The starting design is a nanobody directed at the anti-sigma F factor antagonist from Eubacteriales. It sits across a largely helical face of the target and an adjoining loop, using its framework as well as its three CDRs. All structures and binding effects described here come from computation, not experiment.

Target sequence: MELDLEIRQDTLIVRPQGELDLGVADLLRHTLEDYLNRYNVRHLVLNLSRVTFIDSSCLGVILGRYKRLAREGGKVSLVGLQPHVHRICELSGLFQVMGEYSTEEEAIARAG

Starting nanobody: QVQLQESGGGLVQPGGSLRLSCAASGSTSGILLMGWYRQAPGKQRELVAAINSDGDTDYADSVKGRFTISRDNAKNTVYLQMNSLKPEDTAVYYCTALSWDDDNPYWGQGTQVTVSS

Co-folded model of the target and the binder:
């Protein structure tokens, strides 16, 4: 897993690449927590367009970050989901609490 | 908290069948998704099958048509029926549960499936 992060005001954009599985779940969780602790993040944008696989461990990491942000009125947006990743997110019920978008720009515009 | 107990693994000849079970206990009302992942020696863990609370399913391409995931809501148990087993199916199979009530998913201890010719 390779991970690119960018802060734009109160938006954290995260661009993982590769497979999001049990082997990287702790690293992903720790990295996101550090940024959420360090910055006053209101909107987490997860650009998963380069993610080819996700398992329950990383789905849990994403859900946990949603629950943390939602307590303070924040939100999570999912961007660029490949078909298998889209299907597992759909089965998990994530779209009931997170927006799905084609581009980072759409996700950021809808934050307002 | 949720506890997962897998059972049903073992040694089987190619072409044979096994049925895995995963019983969930504890605070099970928040479970969104249950499923099976497997890991062969020296390989990454991969999805085998998943089922949500509505009964919708998804399968890895490598097992479609051979494996069936199902659930018994009264027992909080999911099953994986594995037919037409191949040596490539040899792995430790892990039950998982994603729960709304917890930040981390639950994983079982794993059950070994060995398909030897």
């Amino acid at each position: 897993m390779e991970l690119d992060l960018e802060i734009r005001q109160d938006t954290l954009i995260v661009r993982p690449q590769g497979e999001l599985d049990l082997g990287v779940a702790d690293l992903l969780r720790h990295t996101l927590e550090d940024y959420l602790n360090r910055y006053n993040v209101r909107h987490l944008v997860l650009n998963l367009s380069r993610v080819t696989f996700i398992d329950s461990s990383c789905l849990g990491v994403i859900l946990g970050r949603y629950k943390r942000l939602a307590r303070e009125g924040g939100k999570v947006s999912l961007v660029g989901l490949q078909p298998h990743v889209h299907r597992i997110c759909e089965l998990s019920g994530l779209f009931q609490v997170m927006g799905e978008y084609s581009t980072e720009e759409e996700a950021i515009a809808r934050a307002g | 908290q949720v506890q997962l107990q897998e059972s049903g693994g073992g040694l089987v000849q190619p072409g044979g069948s096994l049925r895995l079970s995963c019983a969930a206990s504890g605070s099970t009302s928040g479970i969104l998704l249950m499923g099976w992942y497997r890991q062969a020696p020296g390989k990454q863990r991969e999805l085998v099958a998943a089922i949500n609370s509505d009964g919708d399913t998804d399968y890895a391409d490598s097992v479609k048509g051979r494996f069936t995931i199902s659930r018994d809501n009264a027992k909080n148990t999911v099953y994986l029926q594995m037919n037409s087993l191949k040596p490539e199916d040899t792995a430790v199979y892990y039950c998982t549960a994603l729960s709304w009530d917890d930040d981390n998913p639950y994983w079982g201890q794993g059950t070994q499936v060995t398909v030897s010719s």

Numbering runs sequentially along each chain and follows no antibody scheme. Binder framework residues Y37 and L47 meet the target loop around F53, while CDR1 and CDR2 gather around target R87, I88 and L91. CDR3 runs from target S56 to K67, with binder W100 against target L63, Y66 and V97. Each variant is compared with the best design so far, called the parent sequence.

## Variant 1: A50G

The predicted binding outlook for A50G is likely neutral. Binder A50 in CDR2 only grazes target I88, and glycine only grazes target L91, so the methyl group appears to add little. Hydrogen bonds from binder T96 and W107 to target S56 and S57 disappear without evident cost. The swap is not kept.

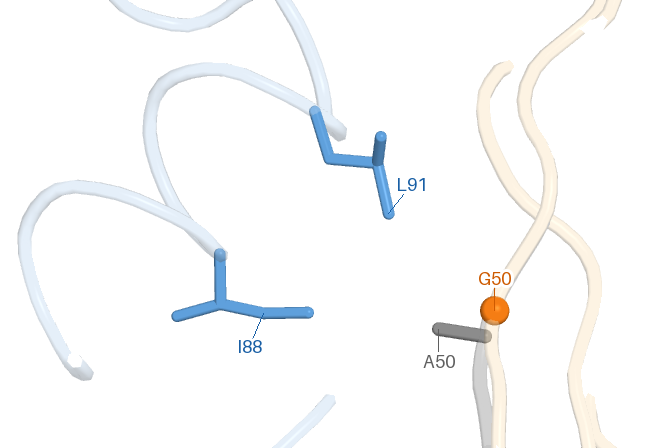
A50G near target I88 and L91, with the old side chain in gray, the new one in orange and target residues in blue. In every panel, a dashed line is a polar contact in that particular model; only those that persist from model to model count as bonds in the text.

## Variant 2: D58V+L98M+D103N

Binding is evaluated for D58V+L98M+D103N, which is predicted to hurt it. In the parent sequence, CDR2 residue D58 rests against target R87 and L91. In CDR3, L98 meets target L59 and D103 forms a salt bridge with target K67. The variant cannot be placed reliably, so no single swap can be blamed, and it is dropped.

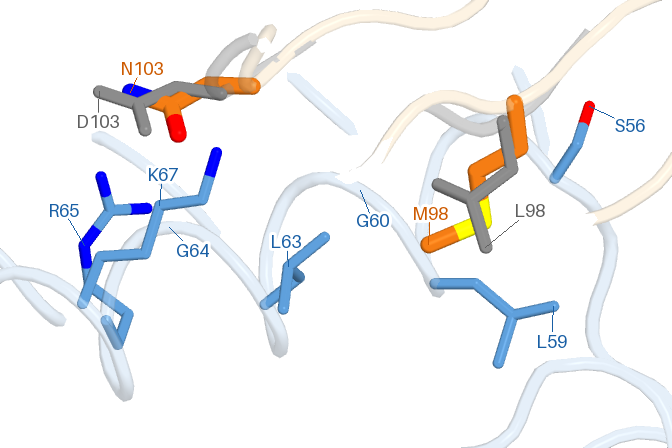
D103N and L98M near target L59, L63 and K67.

## Variant 3: L33F

In silico, L33F should leave affinity about the same. CDR1 residue L33 lies against target I88 and L91, whereas phenylalanine reaches target L59, I88 and S92. This mostly hydrophobic patch seems to accommodate the ring, though binder D103 loses its salt bridge. The parent sequence stands.

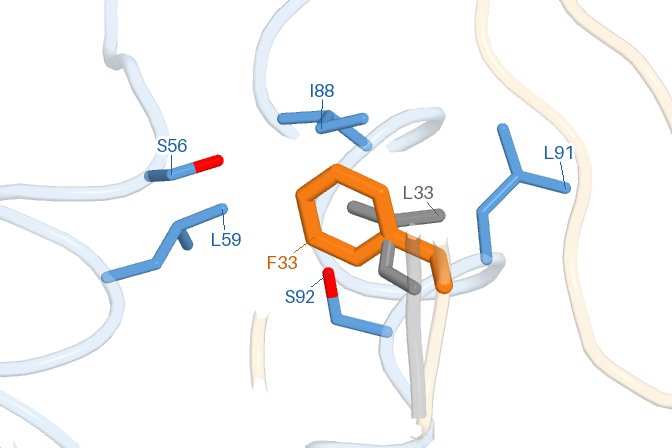
L33F among target L59, I88, L91 and S92.

## Variant 4: D103W+P105T

If the binder undergoes D103W+P105T, its complex is expected to form less readily. These CDR3 swaps remove the charge paired with target K67 and put a polar side chain where proline meets target S56 and S57. Either could matter, but no dependable pose emerges to distinguish them. Neither is kept.

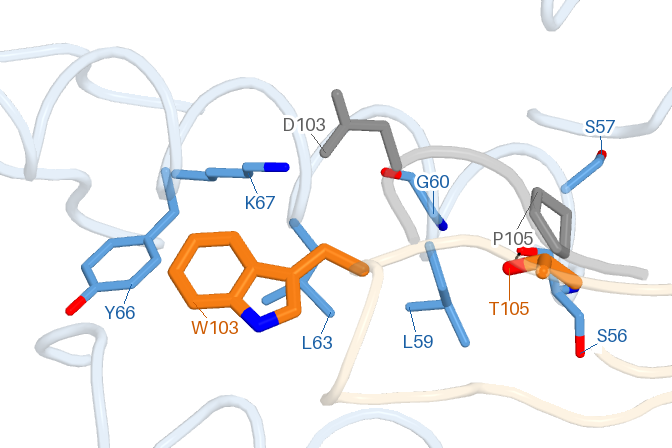
D103W and P105T near target S56, S57 and K67.

## Variant 5: N104Y

For N104Y, the computed outlook is likely neutral. CDR3 residue N104 brushes target R29, and tyrosine brushes target D26 instead. The ring apparently finds little surface to bury, and the parent sequence is unchanged.

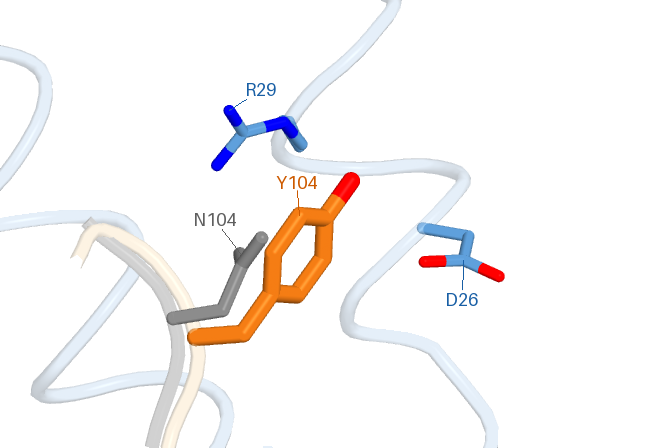
N104Y beside target D26 and R29.

## Variant 6: N52Y+S99N+D103H

When evaluated, N52Y+S99N+D103H is predicted to hurt binding severely. CDR2 residue N52 originally touches target L91 and hydrogen-bonds to its backbone, an arrangement that bulky tyrosine may not reproduce. In CDR3, S99 has only slight contact with target L63, and D103H gives up the charge facing target K67. The variant's placement is uncertain, and it is discarded.

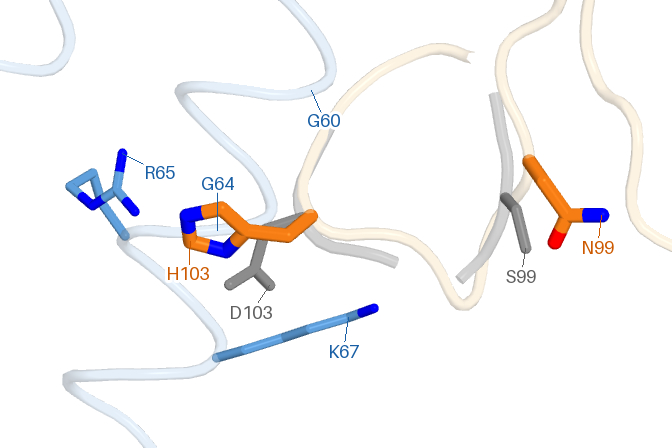
D103H and S99N near target G64, R65 and K67.

## Variant 7: N52M+T57D+D58M

In silico, N52M+T57D+D58M should lower affinity sharply. These swaps rework the CDR2 stretch facing target R87 and L91, where the backbone of binder T57 hydrogen-bonds to R87. Methionine cannot replace the side-chain hydrogen bond of binder N52, a plausible cause that remains unconfirmed without a trustworthy pose. The parent sequence stays.

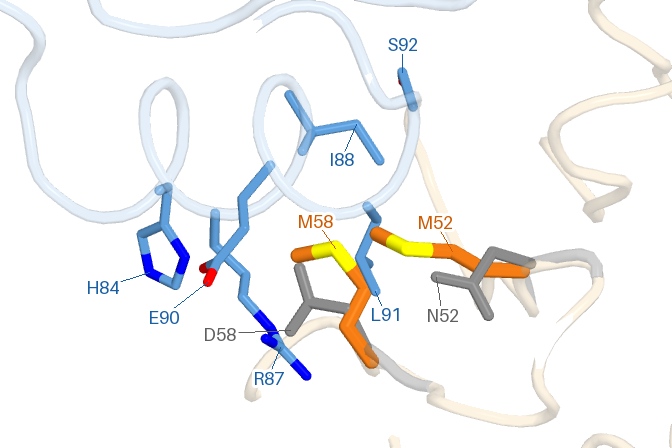
D58M and N52M near target R87, I88 and L91, with the variant laid onto the earlier design's pose.

## Variant 8: L32N

With L32N, the complex is predicted to form about as readily. CDR1 residue L32 skims target L63, L91 and S92, while asparagine hydrogen-bonds to the S92 backbone. Binder W100 gains contacts with target S92 and G93 but leaves target Y66. The gains and losses may cancel, and the swap is not adopted.

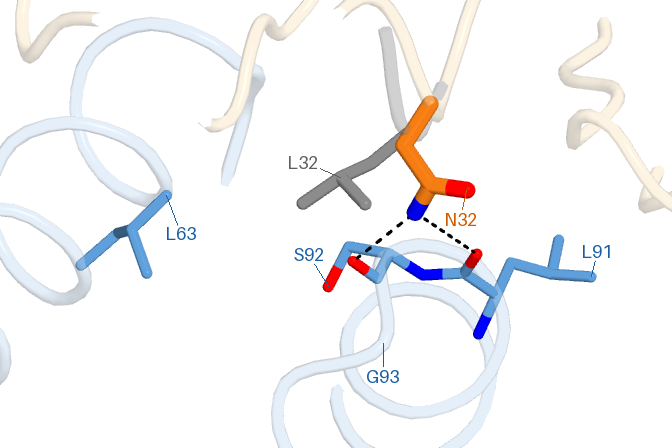
L32N near target L63, L91, S92 and G93.

## Variant 9: L98V+S99R

The modelled binding outlook for L98V+S99R is likely negative. Valine shortens the CDR3 side chain that reaches target L59, and arginine adds bulk and charge near hydrophobic target L63. Both could be unfavorable, but the binding geometry is unresolved. The pair is dropped.

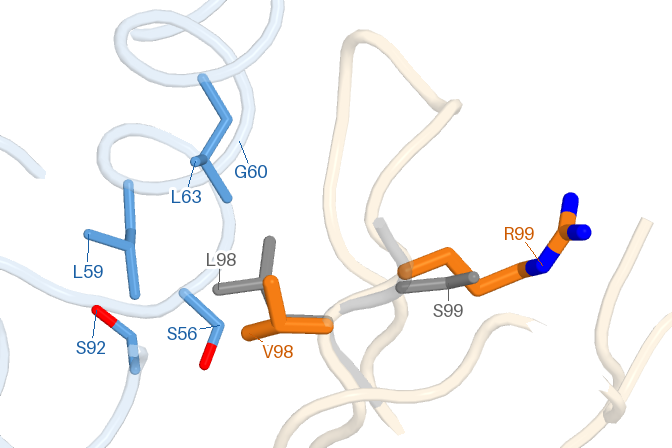
L98V and S99R near target L59, G60 and L63.

## Variant 10: P105L

Evaluation of P105L predicts that it helps binding. Leucine contacts target S56 and S57, as this CDR3 proline did, and the changes appear elsewhere. Binder Y37 gains hydrogen bonds to target D55 and the target S57 backbone, and binder L47 meets D55. Contacts from binder L33, Y37 and D58 to target I88, F53 and R87, respectively, are lost. Replacing the rigid proline may let the framework settle more favorably against the target. This variant becomes the parent sequence.

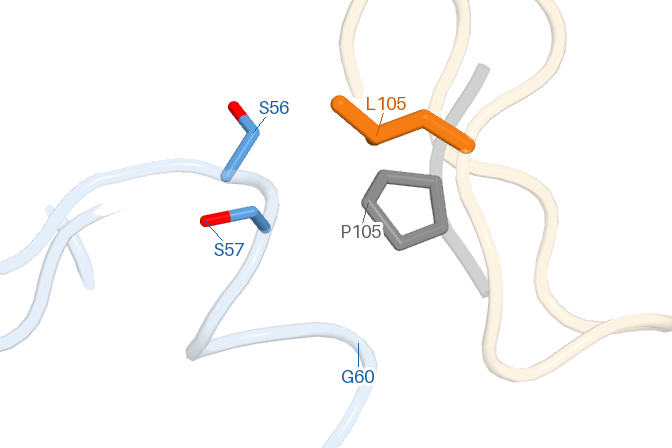
P105L against target S56, S57 and G60.

## Variant 11: L33S+T57R

In silico, L33S+T57R should greatly lower affinity. Serine removes the hydrophobic CDR1 side chain now lying against target L91 and S92. Arginine brings a positive charge to CDR2 near target R87, which may repel it. Both explanations are tentative because no reliable complex is obtained, and neither swap is retained.

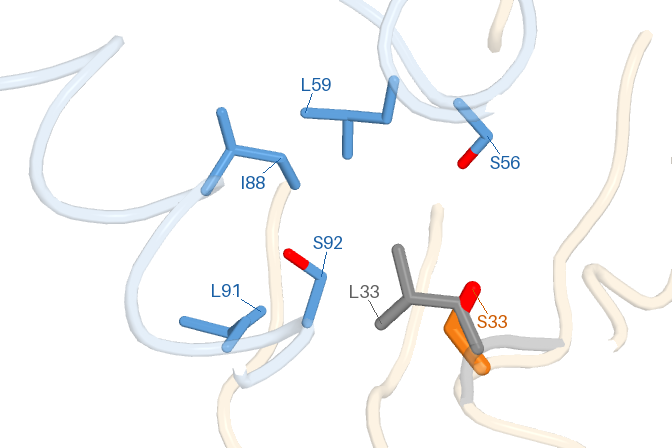
L33S near target L59, L91 and S92, with the variant laid onto the earlier design's pose.

## Variant 12: L32E+A50D

If the binder undergoes L32E+A50D, the complex is expected to form far less readily. Binder L32 only skims the target, and binder A50 has no consistent contact. Acids at these positions may be costly to bury near the hydrophobic surface around target L91, although the pose is too uncertain to show this. The parent sequence is unchanged.

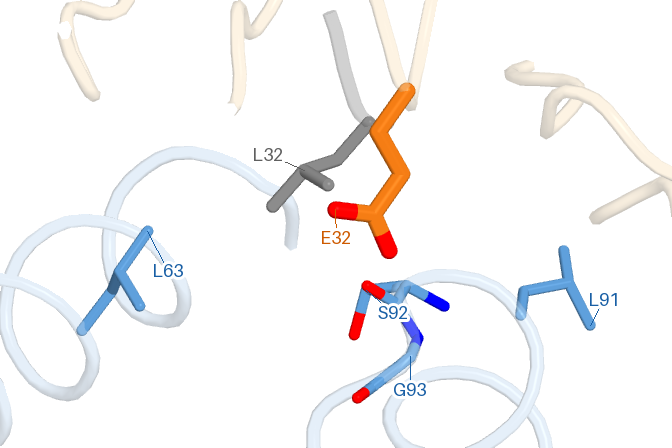
L32E near target L63, L91 and S92, with the variant laid onto the earlier design's pose.

## Variant 13: S53K+T57S+D58Q

The predicted outlook for S53K+T57S+D58Q, all in CDR2, is likely positive. Binder position 53 makes no lasting contact before or after, and serine at binder 57 preserves the backbone hydrogen bond to target R87. Binder Q58 still touches target I88 but exchanges the aspartate's hydrogen bond to target H84 for one to the target I54 backbone. The longer, neutral amide may suit this site, though its effect is not isolated. All three swaps enter the parent sequence.

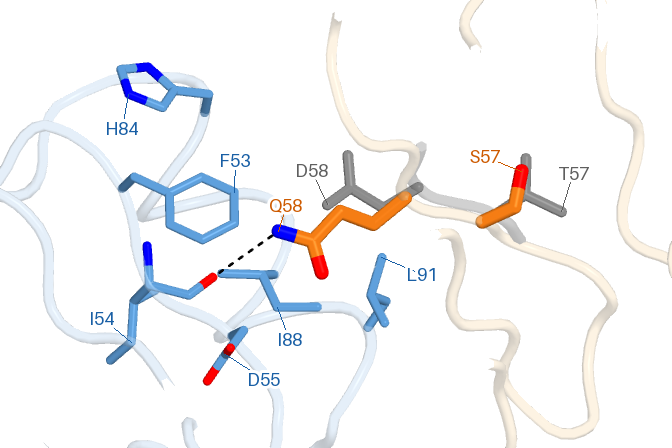
D58Q and T57S near target I54, H84 and I88.

## Variant 14: L33F+S99T

Binding is evaluated for L33F+S99T, which is predicted to weaken it. Binder F33 keeps the leucine's contacts with target L91 and S92 and adds target L59. Binder T99, like serine, only grazes target L63, and the backbone of binder D101 gains a hydrogen bond to target K67. These contacts do not explain the decline. L33F alone is about neutral in the starting design, so the threonine or the changed background could be responsible. The pair is not kept.

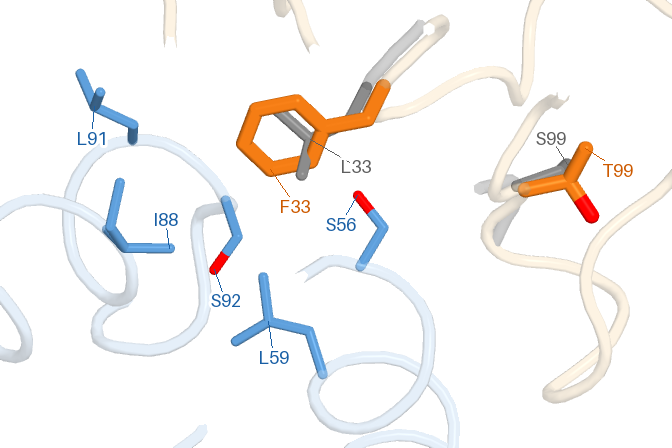
L33F and S99T, with target L59, L91 and S92.

## Variant 15: L105K

In silico, L105K should lower affinity substantially. Lysine still lies against target S56 and S57, but binder Y37 loses its contact with target L22 and its hydrogen bond to the target S57 backbone, and binder L47 leaves target D55. New contacts from binder Q58 and D101 to target R87 and K67 evidently do not compensate. A charge at this CDR3 position seems to unsettle the neighboring framework interface, so leucine stays.

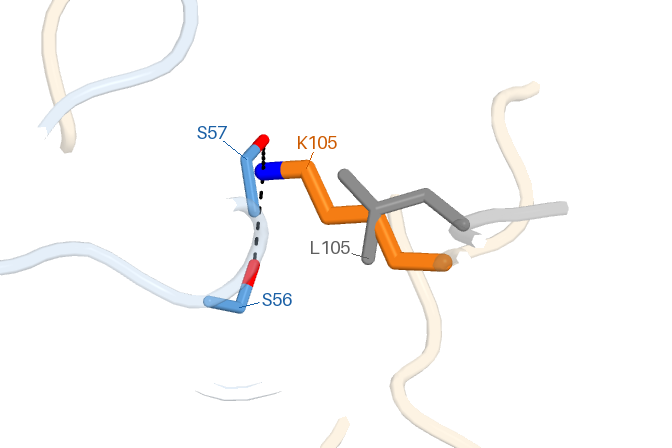
L105K against target S56 and S57.

## Variant 16: D102N+D103F

With D102N+D103F, the complex is predicted to form more readily. In this parent sequence, CDR3 residue D103 touches target G64 and forms salt bridges with target R29 and R65. Phenylalanine gives up those bridges and lies against target G64 and K67, plausibly covering the exposed helix at the glycine and the lysine's aliphatic stem. Binder position 102 loses its faint contact with K67, while binder L98 gains one with target S56. The two swaps share the credit, and both are carried forward.

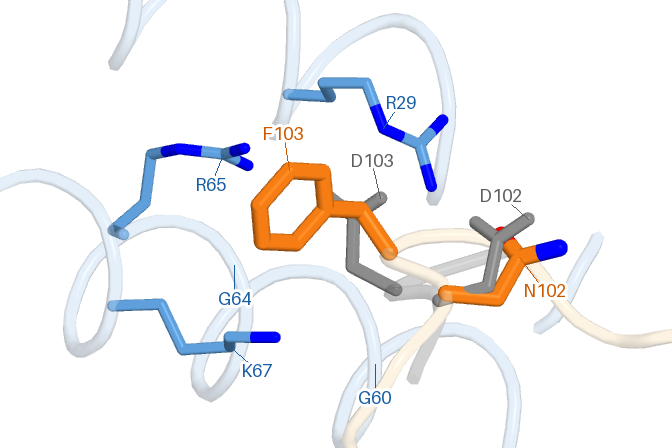
D103F and D102N near target R29, G64, R65 and K67.

## Variant 17: L33V+L105V

The computed binding outlook for L33V+L105V is strongly negative. Binder L33 meets target L91 and S92, and binder L105 meets target S56 and S57. Valine is also hydrophobic, but it is shorter and branches closer to the backbone, so it may fill one or both sites poorly. No credible pose is found, and both leucines remain.

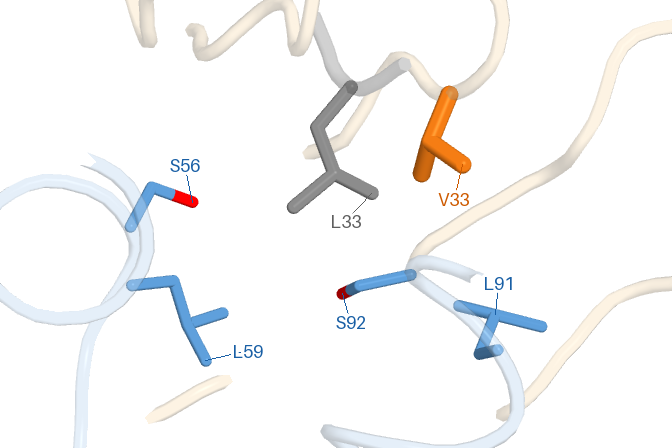
L33V near target L59, L91 and S92.

## What the target favors

The best design is variant 16, which carries S53K+T57S+D58Q+D102N+D103F+P105L. Its interface is modelled with confidence, and its predicted binding is far better than that of the starting design.

Final nanobody: QVQLQESGGGLVQPGGSLRLSCAASGSTSGILLMGWYRQAPGKQRELVAAINKDGDSQYADSVKGRFTISRDNAKNTVYLQMNSLKPEDTAVYYCTALSWDNFNLYWGQGTQVTVSS

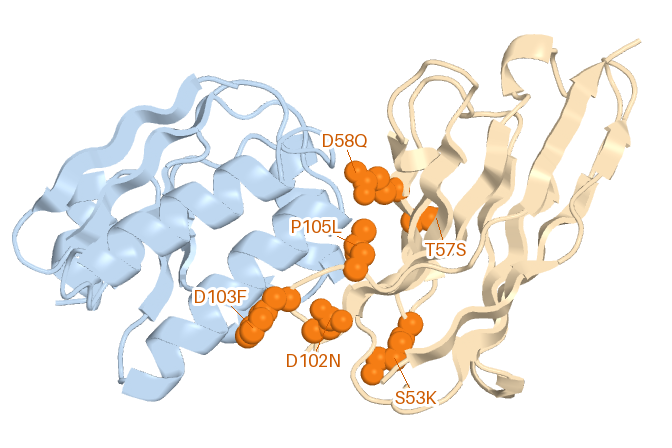
The whole final complex, with the target in pale blue, the binder in pale orange and side chains that differ from the start as orange spheres.

The predictions favor leucine at binder 105, over target S56 and S57, and this is the only gain traced to a single swap. Beside it, binder Y37, R45, L47 and W107 cover the target loops at L22, F53 and D55, with Y37 supplying hydrogen bonds. The favored CDR3 has aromatic side chains at 100 and 103 along the target helix from L63 to K67, with binder L98 against target S56 and binder N104 hydrogen-bonded to target R29. Despite the basic target residues nearby, an acid at binder 103 appears dispensable.

Around target R87, I88 and L91, the predictions favor a leucine-sized hydrophobe at binder 33, a small residue at binder 57, and amides at binder 52 and 58 that bond to the target backbone. The clearest thing to avoid is lysine at binder 105. Shrinking binder 33, replacing binder N52, and adding charge at binder 32, 50, 57 or 99 also accompany poorer predicted binding, but only in combined swaps, so those cautions are less certain.